# Editing a minibinder against a bacterial DUF1844 domain-containing protein

Target sequence: MAEEKDTTAAESSSGKKSDAQMAKDYEAAGKEAESVPLPKIDFSMFIFSLNSSVLVHLGILDDPATGEKTKNLAAAKQTIDILGMLEEKTRGNLTDQERDMLKHILYDLRMIYVKEVG

Starting binder: DDDIKDDLRKRAKEVVKDLKDMLKPLMKAVEDDEDKKEVIKEMEDMLDDVEEVLKDPDATYLELLSVIHDIFTAIRKVLLILAQ

A model of the two together, with the target as the first chain:
Amino acid sequence: MAEEKDTTAAESSSGKKSDAQMAKDYEAAGKEAESVPLPKIDFSMFIFSLNSSVLVHLGILDDPATGEKTKNLAAAKQTIDILGMLEEKTRGNLTDQERDMLKHILYDLRMIYVKEVG
Amino acid sequence: DDDIKDDLRKRAKEVVKDLKDMLKPLMKAVEDDEDKKEVIKEMEDMLDDVEEVLKDPDATYLELLSVIHDIFTAIRKVLLILAQ
């Protein structure tokens, strides 16, 4: 069923649940909570949202809170760096489509960032 | 390029459908709060506009990313309504 190795957690204190058991408890708690169902967000949609946020920080898209274009180059770089960290941390765990999409997005965002700094 | 845009459209349409399906129960949950009802109506209108962009085969990647931002804004507004 699960392919992930379950020995990655280090014991740090007494009474700690395994990661697998905590994940099950979290899912069970969520099902018991009464709420309006929210849409499920997959990896690709999450990456698209970070892509959009970079473009807002670069002043290419309007800030939805203000309706105005503003530049925050530090936030843009931070978000691009987060995408780079995600690419590295997910290496070997993405579908070919997800990996190729993330690589393409990172290249484009870095290129746009350099253009906007100049 | 075209593959990324097609993938974005497909996934975004599913999220928009889920958001629109939850607006009716959300409206019932806040039926006594006229301010929240107005926010929900504005979200429905915005999601209709988002659907038009997602259906447009000529939409640019920038236009598609703009509506992605609108979708996540709608998700955040739903969460704020539920938190109250």

All structures here are computer models, and the effects on binding are predicted from them rather than measured.

## R11I

What happens when isoleucine replaces Arg11 in the binder's helix 1? Predicted affinity decreases sharply. Arg11 forms a salt bridge with target Asp42 and lies against Ser44 and Met45, whereas the mutant has no reliable modelled placement. Losing the charge pair is a plausible cause. The starting design remains the template, the best design so far, on which each mutant is built.

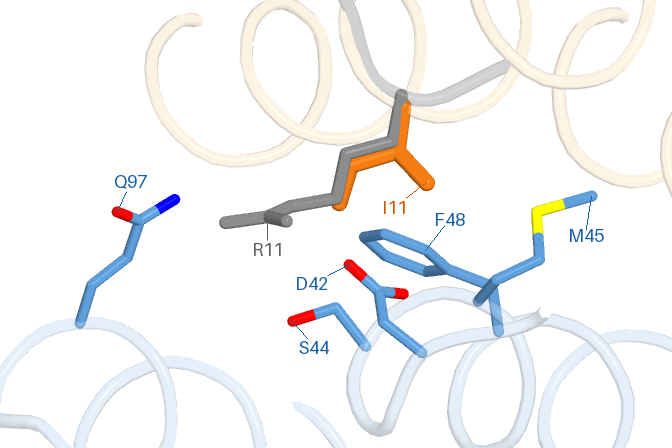
R11I near target Asp42, Ser44 and Met45, with the old side chain gray, the new one orange and target residues blue. Each close-up shows one of several predicted models, with close polar atoms joined by dashes; the discussion ignores those that don't recur across predictions.

## L65M

How does methionine compare with Leu65 in helix 3? It is expected to enhance affinity. Leucine contacts target Asn51 and Leu55 and makes a backbone hydrogen bond to Ser52. Methionine trades that bond for packing against Ser52 and also reaches Phe48, probably because it is longer and more flexible. This mutant becomes the template.

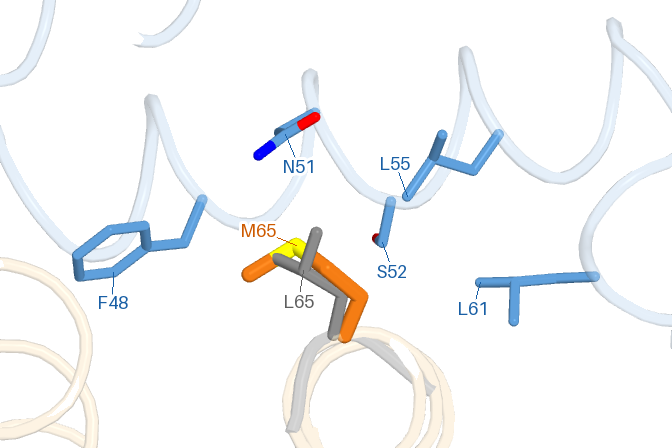
L65M among target Phe48, Asn51, Ser52 and Leu55.

## I4L

Does leucine differ from Ile4 at the start of helix 1? Predicted affinity is essentially unchanged. Both isomers touch target Phe48, and leucine exchanges His104 for Met101, apparently an even trade. The template keeps Ile4.

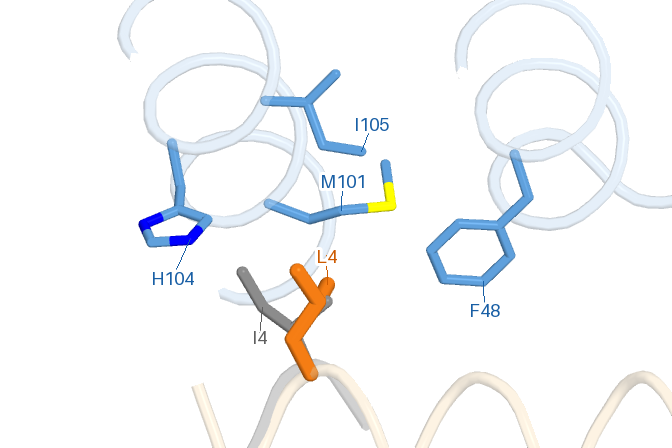
I4L beside target Phe48, Met101 and His104.

## A12S

What does serine do in place of Ala12 in helix 1? The edit is expected to reduce affinity. Alanine rests against target Met45, which serine only grazes. A polar hydroxyl is probably a poor partner for that nonpolar side chain.

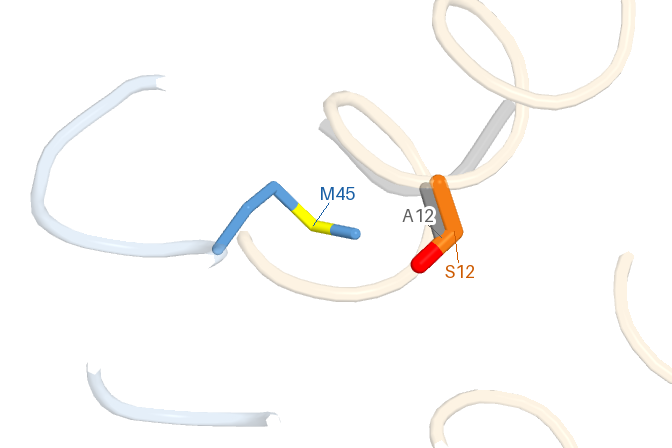
A12S next to target Met45.

## A12F

And phenylalanine at the same position? Predicted affinity decreases. The ring still meets target Met45, but binder Ile4 loses target Phe48 and His104, and binder Asp7 loses its hydrogen bond to target Gln97. The bulk may push this end of the helix away.

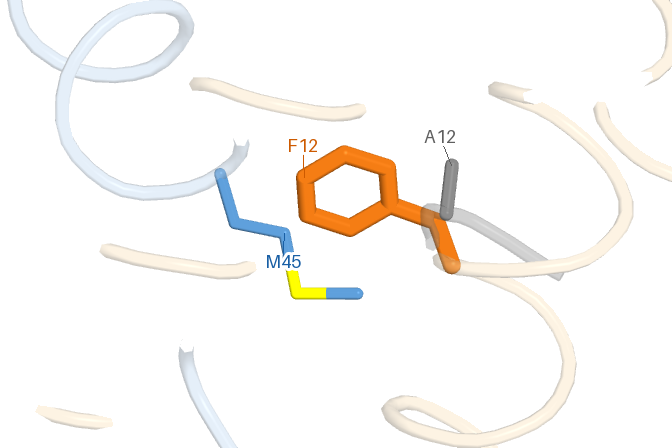
A12F next to target Met45.

## A12V

How does valine fare there? It too is expected to reduce affinity. Contact with target Met45 persists, so the contacts offer no explanation. Alanine's small size and strong helix preference may be why it beats all three replacements, and it stays.

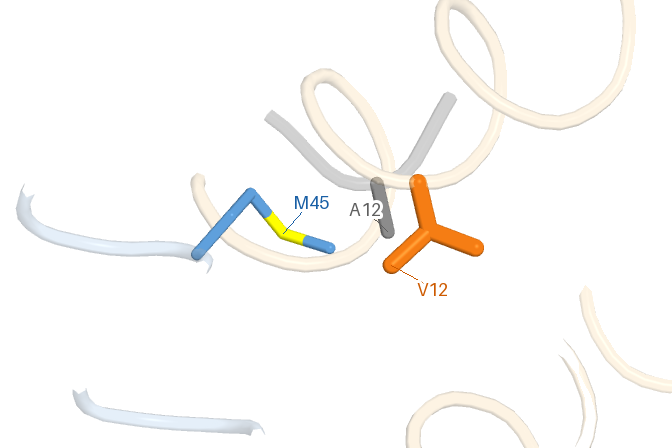
A12V next to target Met45.

## R11I, M22H and F72Y

What if R11I is combined with M22H in helix 1 and F72Y in helix 3? Predicted affinity falls steeply, and the binder cannot be placed with any certainty. In the template, Met22 touches target Val36 and Leu38, while Phe72 touches Ile41, Met45 and Ser49. R11I alone had a similar effect, so little can be concluded about the other edits.

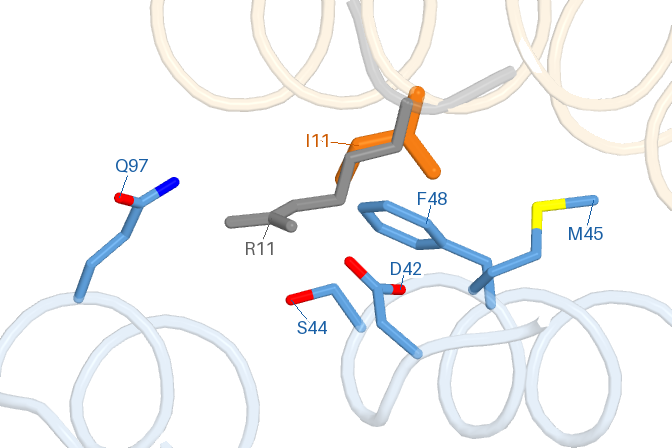
R11I near target Asp42, Ser44 and Met45.

## D18E, I68W and L82H

How do D18E in helix 1 and I68W and L82H in helix 3 act together? They are expected to reduce affinity greatly, and no dependable complex emerges. In the template, Asp18 meets target Pro39, Leu82 skims Leu38, and Ile68 nestles among Met45, Phe48, Ser49 and Ser52. Tryptophan might overcrowd that last site, but no edit is isolated.

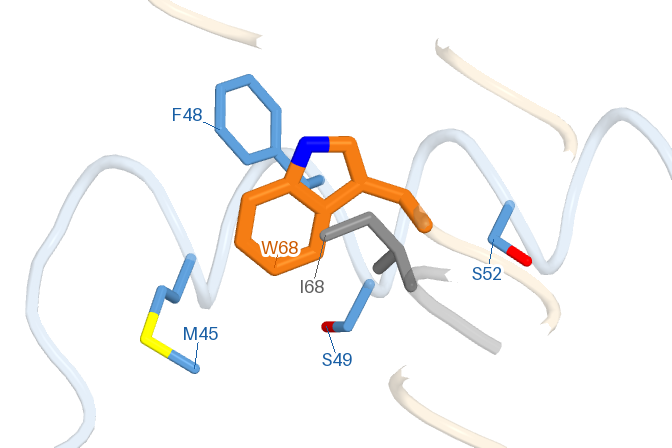
I68W among target Met45, Phe48, Ser49 and Ser52.

## I4Y

What does an aromatic ring do at binder position 4? Predicted affinity decreases. Tyrosine keeps isoleucine's partners, target Phe48 and His104, and adds Met101, so lost contacts are not the explanation. Given the leucine result, the site may prefer a medium-sized aliphatic side chain.

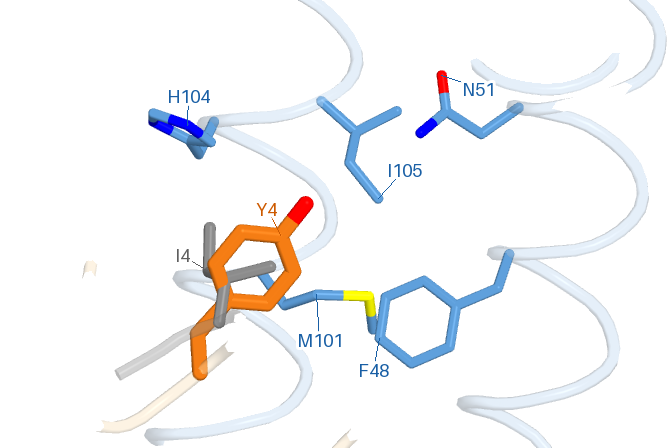
I4Y beside target Phe48, Met101 and His104.

## D7W, A12F and M65K

What follows from D7W and A12F in helix 1, with M65K in helix 3? A large decrease in affinity is predicted, with no trustworthy binding geometry. Tryptophan replaces the aspartate that bonds to target Gln97, and lysine brings a charge to Met65's site by target Phe48 and Leu55. A12F was already unfavorable alone, but each edit's share is unknown.

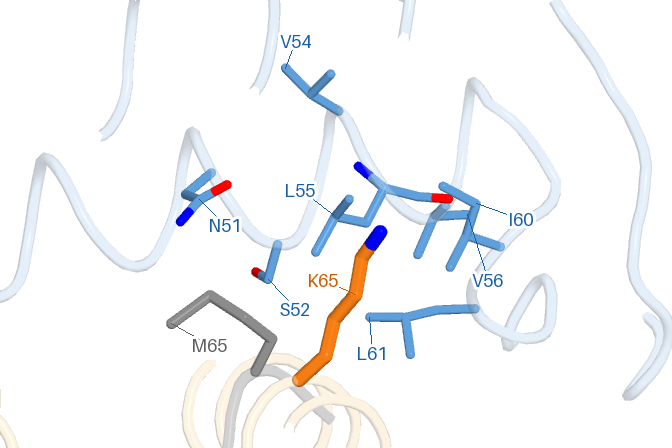
M65K, laid onto the earlier design's pose, near target Asn51, Ser52 and Leu55.

## R11K, M22A and H69Y

What about R11K and M22A in helix 1, with H69Y in helix 3? Predicted affinity increases. Lys11 preserves the salt bridge to target Asp42 and adds a hydrogen bond to Ser44. Ala22 only brushes target Val36 and Pro37, giving up methionine's packing. Tyr69 reaches target Ser52, Ser53, Val56 and Pro64, where histidine in the template met just Pro64.

Elsewhere, binder Leu82 gains target Val36, while binder Ile4, Asp7 and Val15 lose their links to target His104, Gln97 and Met45, respectively. No single edit can be credited, and all three enter the template.

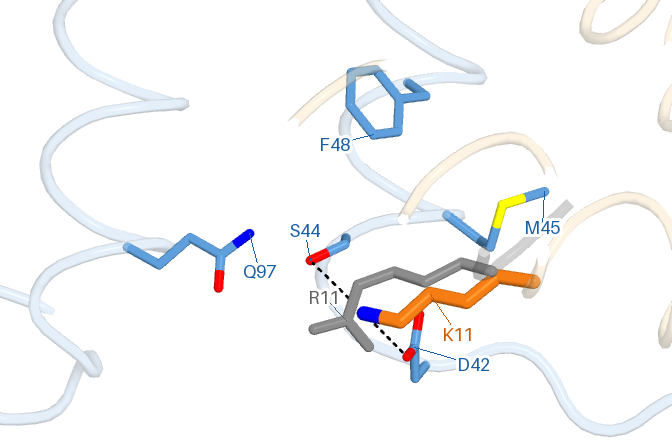
R11K near target Asp42, Ser44 and Met45.

## F72Y

What does a hydroxyl on binder Phe72 do by itself? It is expected to reduce affinity. Tyrosine retains target Ile41, Met45 and Ser49 and adds a hydrogen bond to the Met45 backbone. That bond may not repay the cost of stripping water from a hydroxyl in a largely nonpolar site.

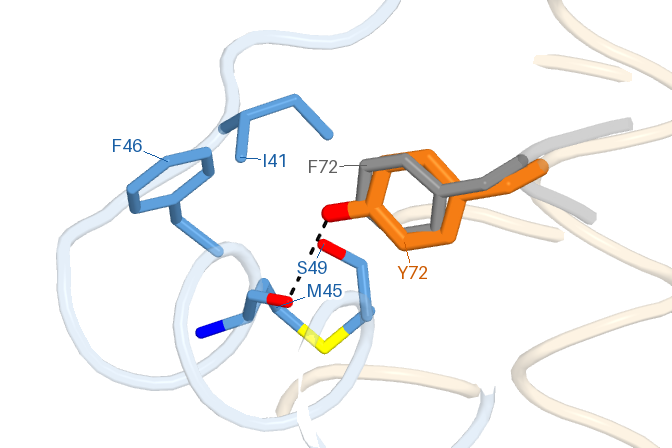
F72Y among target Ile41, Met45, Phe46 and Ser49.

## L26G

What happens when glycine replaces Leu26 in helix 1? Predicted affinity decreases. Leucine has only a glancing contact with target Val36, and glycine has no lasting one, although binder Leu79 gains target Leu38. The cost may lie within the binder, since glycine tends to destabilize helices.

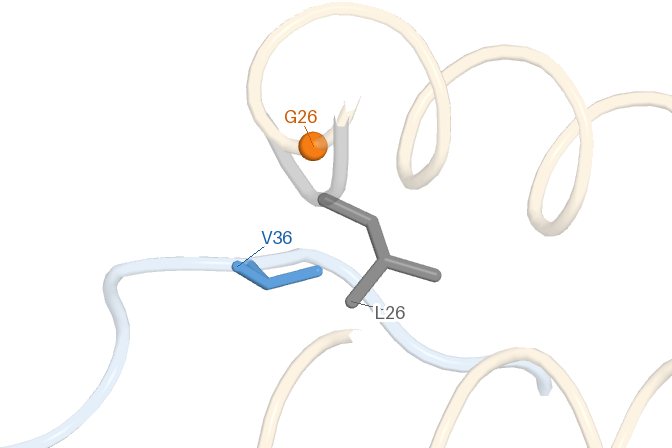
L26G near target Val36.

## L19A, Y61F and M65K

How does L19A in helix 1 combine with Y61F and M65K in helix 3? This mutant is expected to reduce affinity severely, and its placement is unreliable. It shortens the leucine that touches target Pro39, removes the hydroxyl from the tyrosine that bonds to target Asn51, and again puts a charge by target Leu55. Both mutants containing M65K fare badly, which makes lysine a suspect without isolating it.

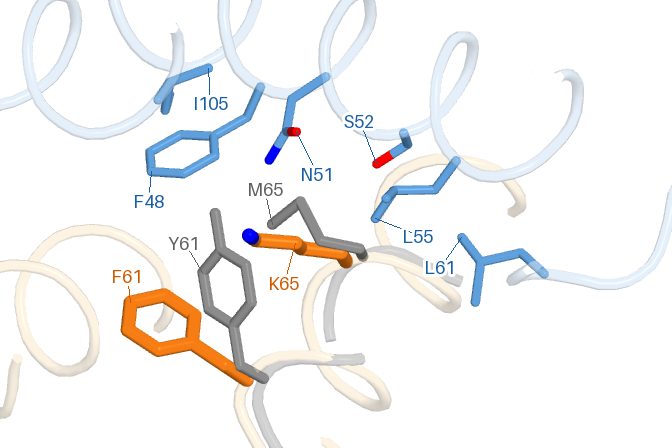
M65K and Y61F near target Phe48, Asn51, Ser52 and Leu55.

## K11Y

How does tyrosine compare with binder Lys11? Predicted affinity goes down. The ring lies against target Ser44 and Met45, but the Asp42 salt bridge and Ser44 hydrogen bond disappear. Together with R11I, this suggests the position needs a positive charge.

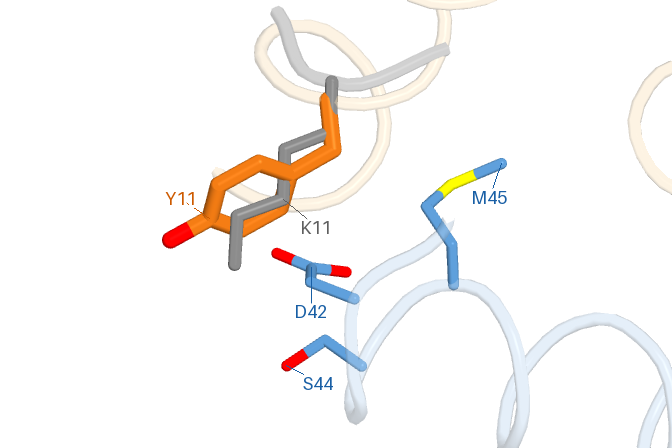
K11Y near target Asp42, Ser44 and Met45.

## D7E

Does lengthening Asp7 in helix 1 matter? Predicted affinity stays about level. Aspartate now scarcely reaches target Gln97, whereas glutamate hydrogen-bonds to it and touches Phe48. Binder Ile4 also regains target His104. These additions bring no clear benefit, so Asp7 stays.

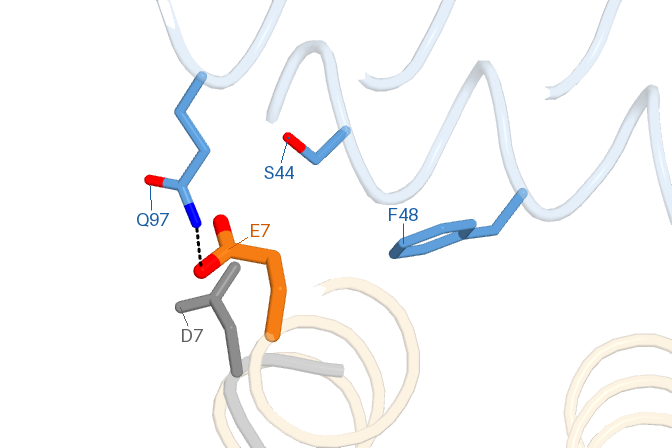
D7E near target Ser44, Phe48 and Gln97.

## Y69A

What comes of trimming binder Tyr69 to alanine? The edit is expected to enhance affinity. Alanine gives up the ring's packing against target Ser52, Ser53 and Val56, keeps Pro64, and makes a backbone hydrogen bond to Ser52. Binder Met65 also gains a backbone bond to that serine, while binder Ile4 and Val15 pick up target Met101 and Met45, respectively. The smaller residue may let the binder settle closer. This mutant becomes the template.

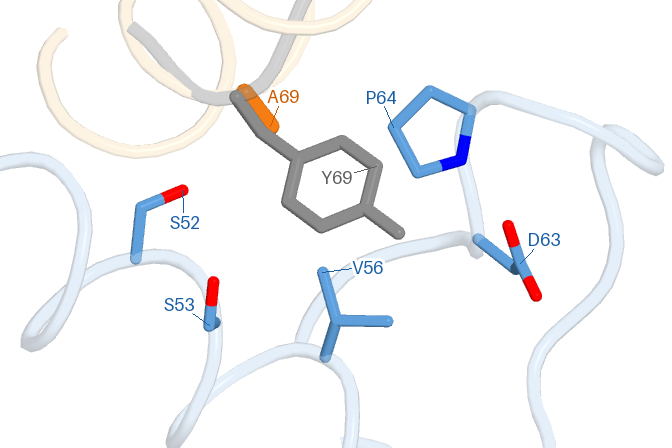
Y69A near target Ser52, Ser53, Val56 and Pro64.

## I68V

And shortening binder Ile68 to valine? No appreciable change in affinity is predicted. Valine keeps target Phe48, Ser49 and Ser52 but loses Met45, a contact that seems dispensable at this position. The template keeps Ile68.

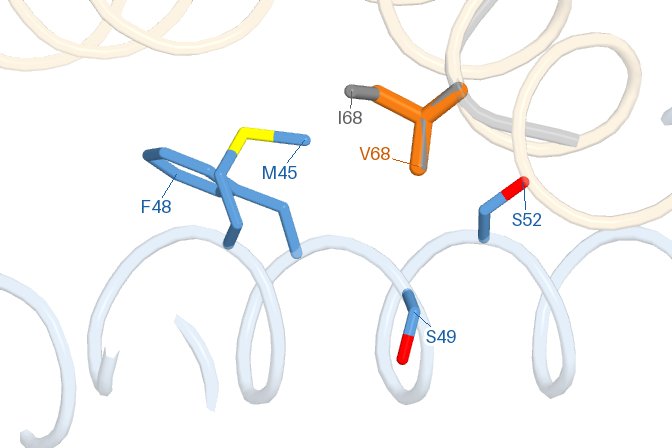
I68V among target Met45, Phe48, Ser49 and Ser52.

## What this target wants from a binder

The best design carries R11K, M22A, L65M and H69A. Its predicted affinity is far higher than the starting binder's, and its interface is modelled with confidence.

Final binder: DDDIKDDLRKKAKEVVKDLKDALKPLMKAVEDDEDKKEVIKEMEDMLDDVEEVLKDPDATYLELMSVIADIFTAIRKVLLILAQ

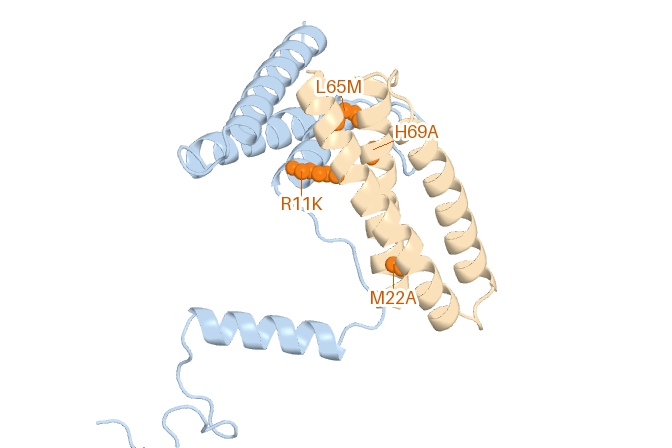
The final complex, with the target pale blue, the binder pale orange and side chains that differ from the start as orange spheres.

In binder helix 1, the predictions favor a positive charge at position 11, facing target Asp42, and alanine at 12, against target Met45. Isoleucine or leucine suits position 4, by target Phe48. Binder Val15, Asp18 and Leu19 surround target Pro39, though none was tested alone.

In helix 3, they favor methionine at 65, spanning target Phe48 to Leu55, and isoleucine or valine at 68, by target Phe48 and Ser49. Alanine is preferred to tyrosine at 69, beside target Ser52, and phenylalanine to tyrosine at 72, against target Ile41 and Met45.

The predictions argue against uncharged residues at binder position 11, larger or polar ones at 12, tyrosine at 4 and glycine at 26. Tryptophan at 68 and lysine at 65 are suspect, but appeared only alongside other edits. Overall, they favor a snug, mostly nonpolar interface with a well-placed salt bridge over one that simply adds bulk or hydrogen bonds.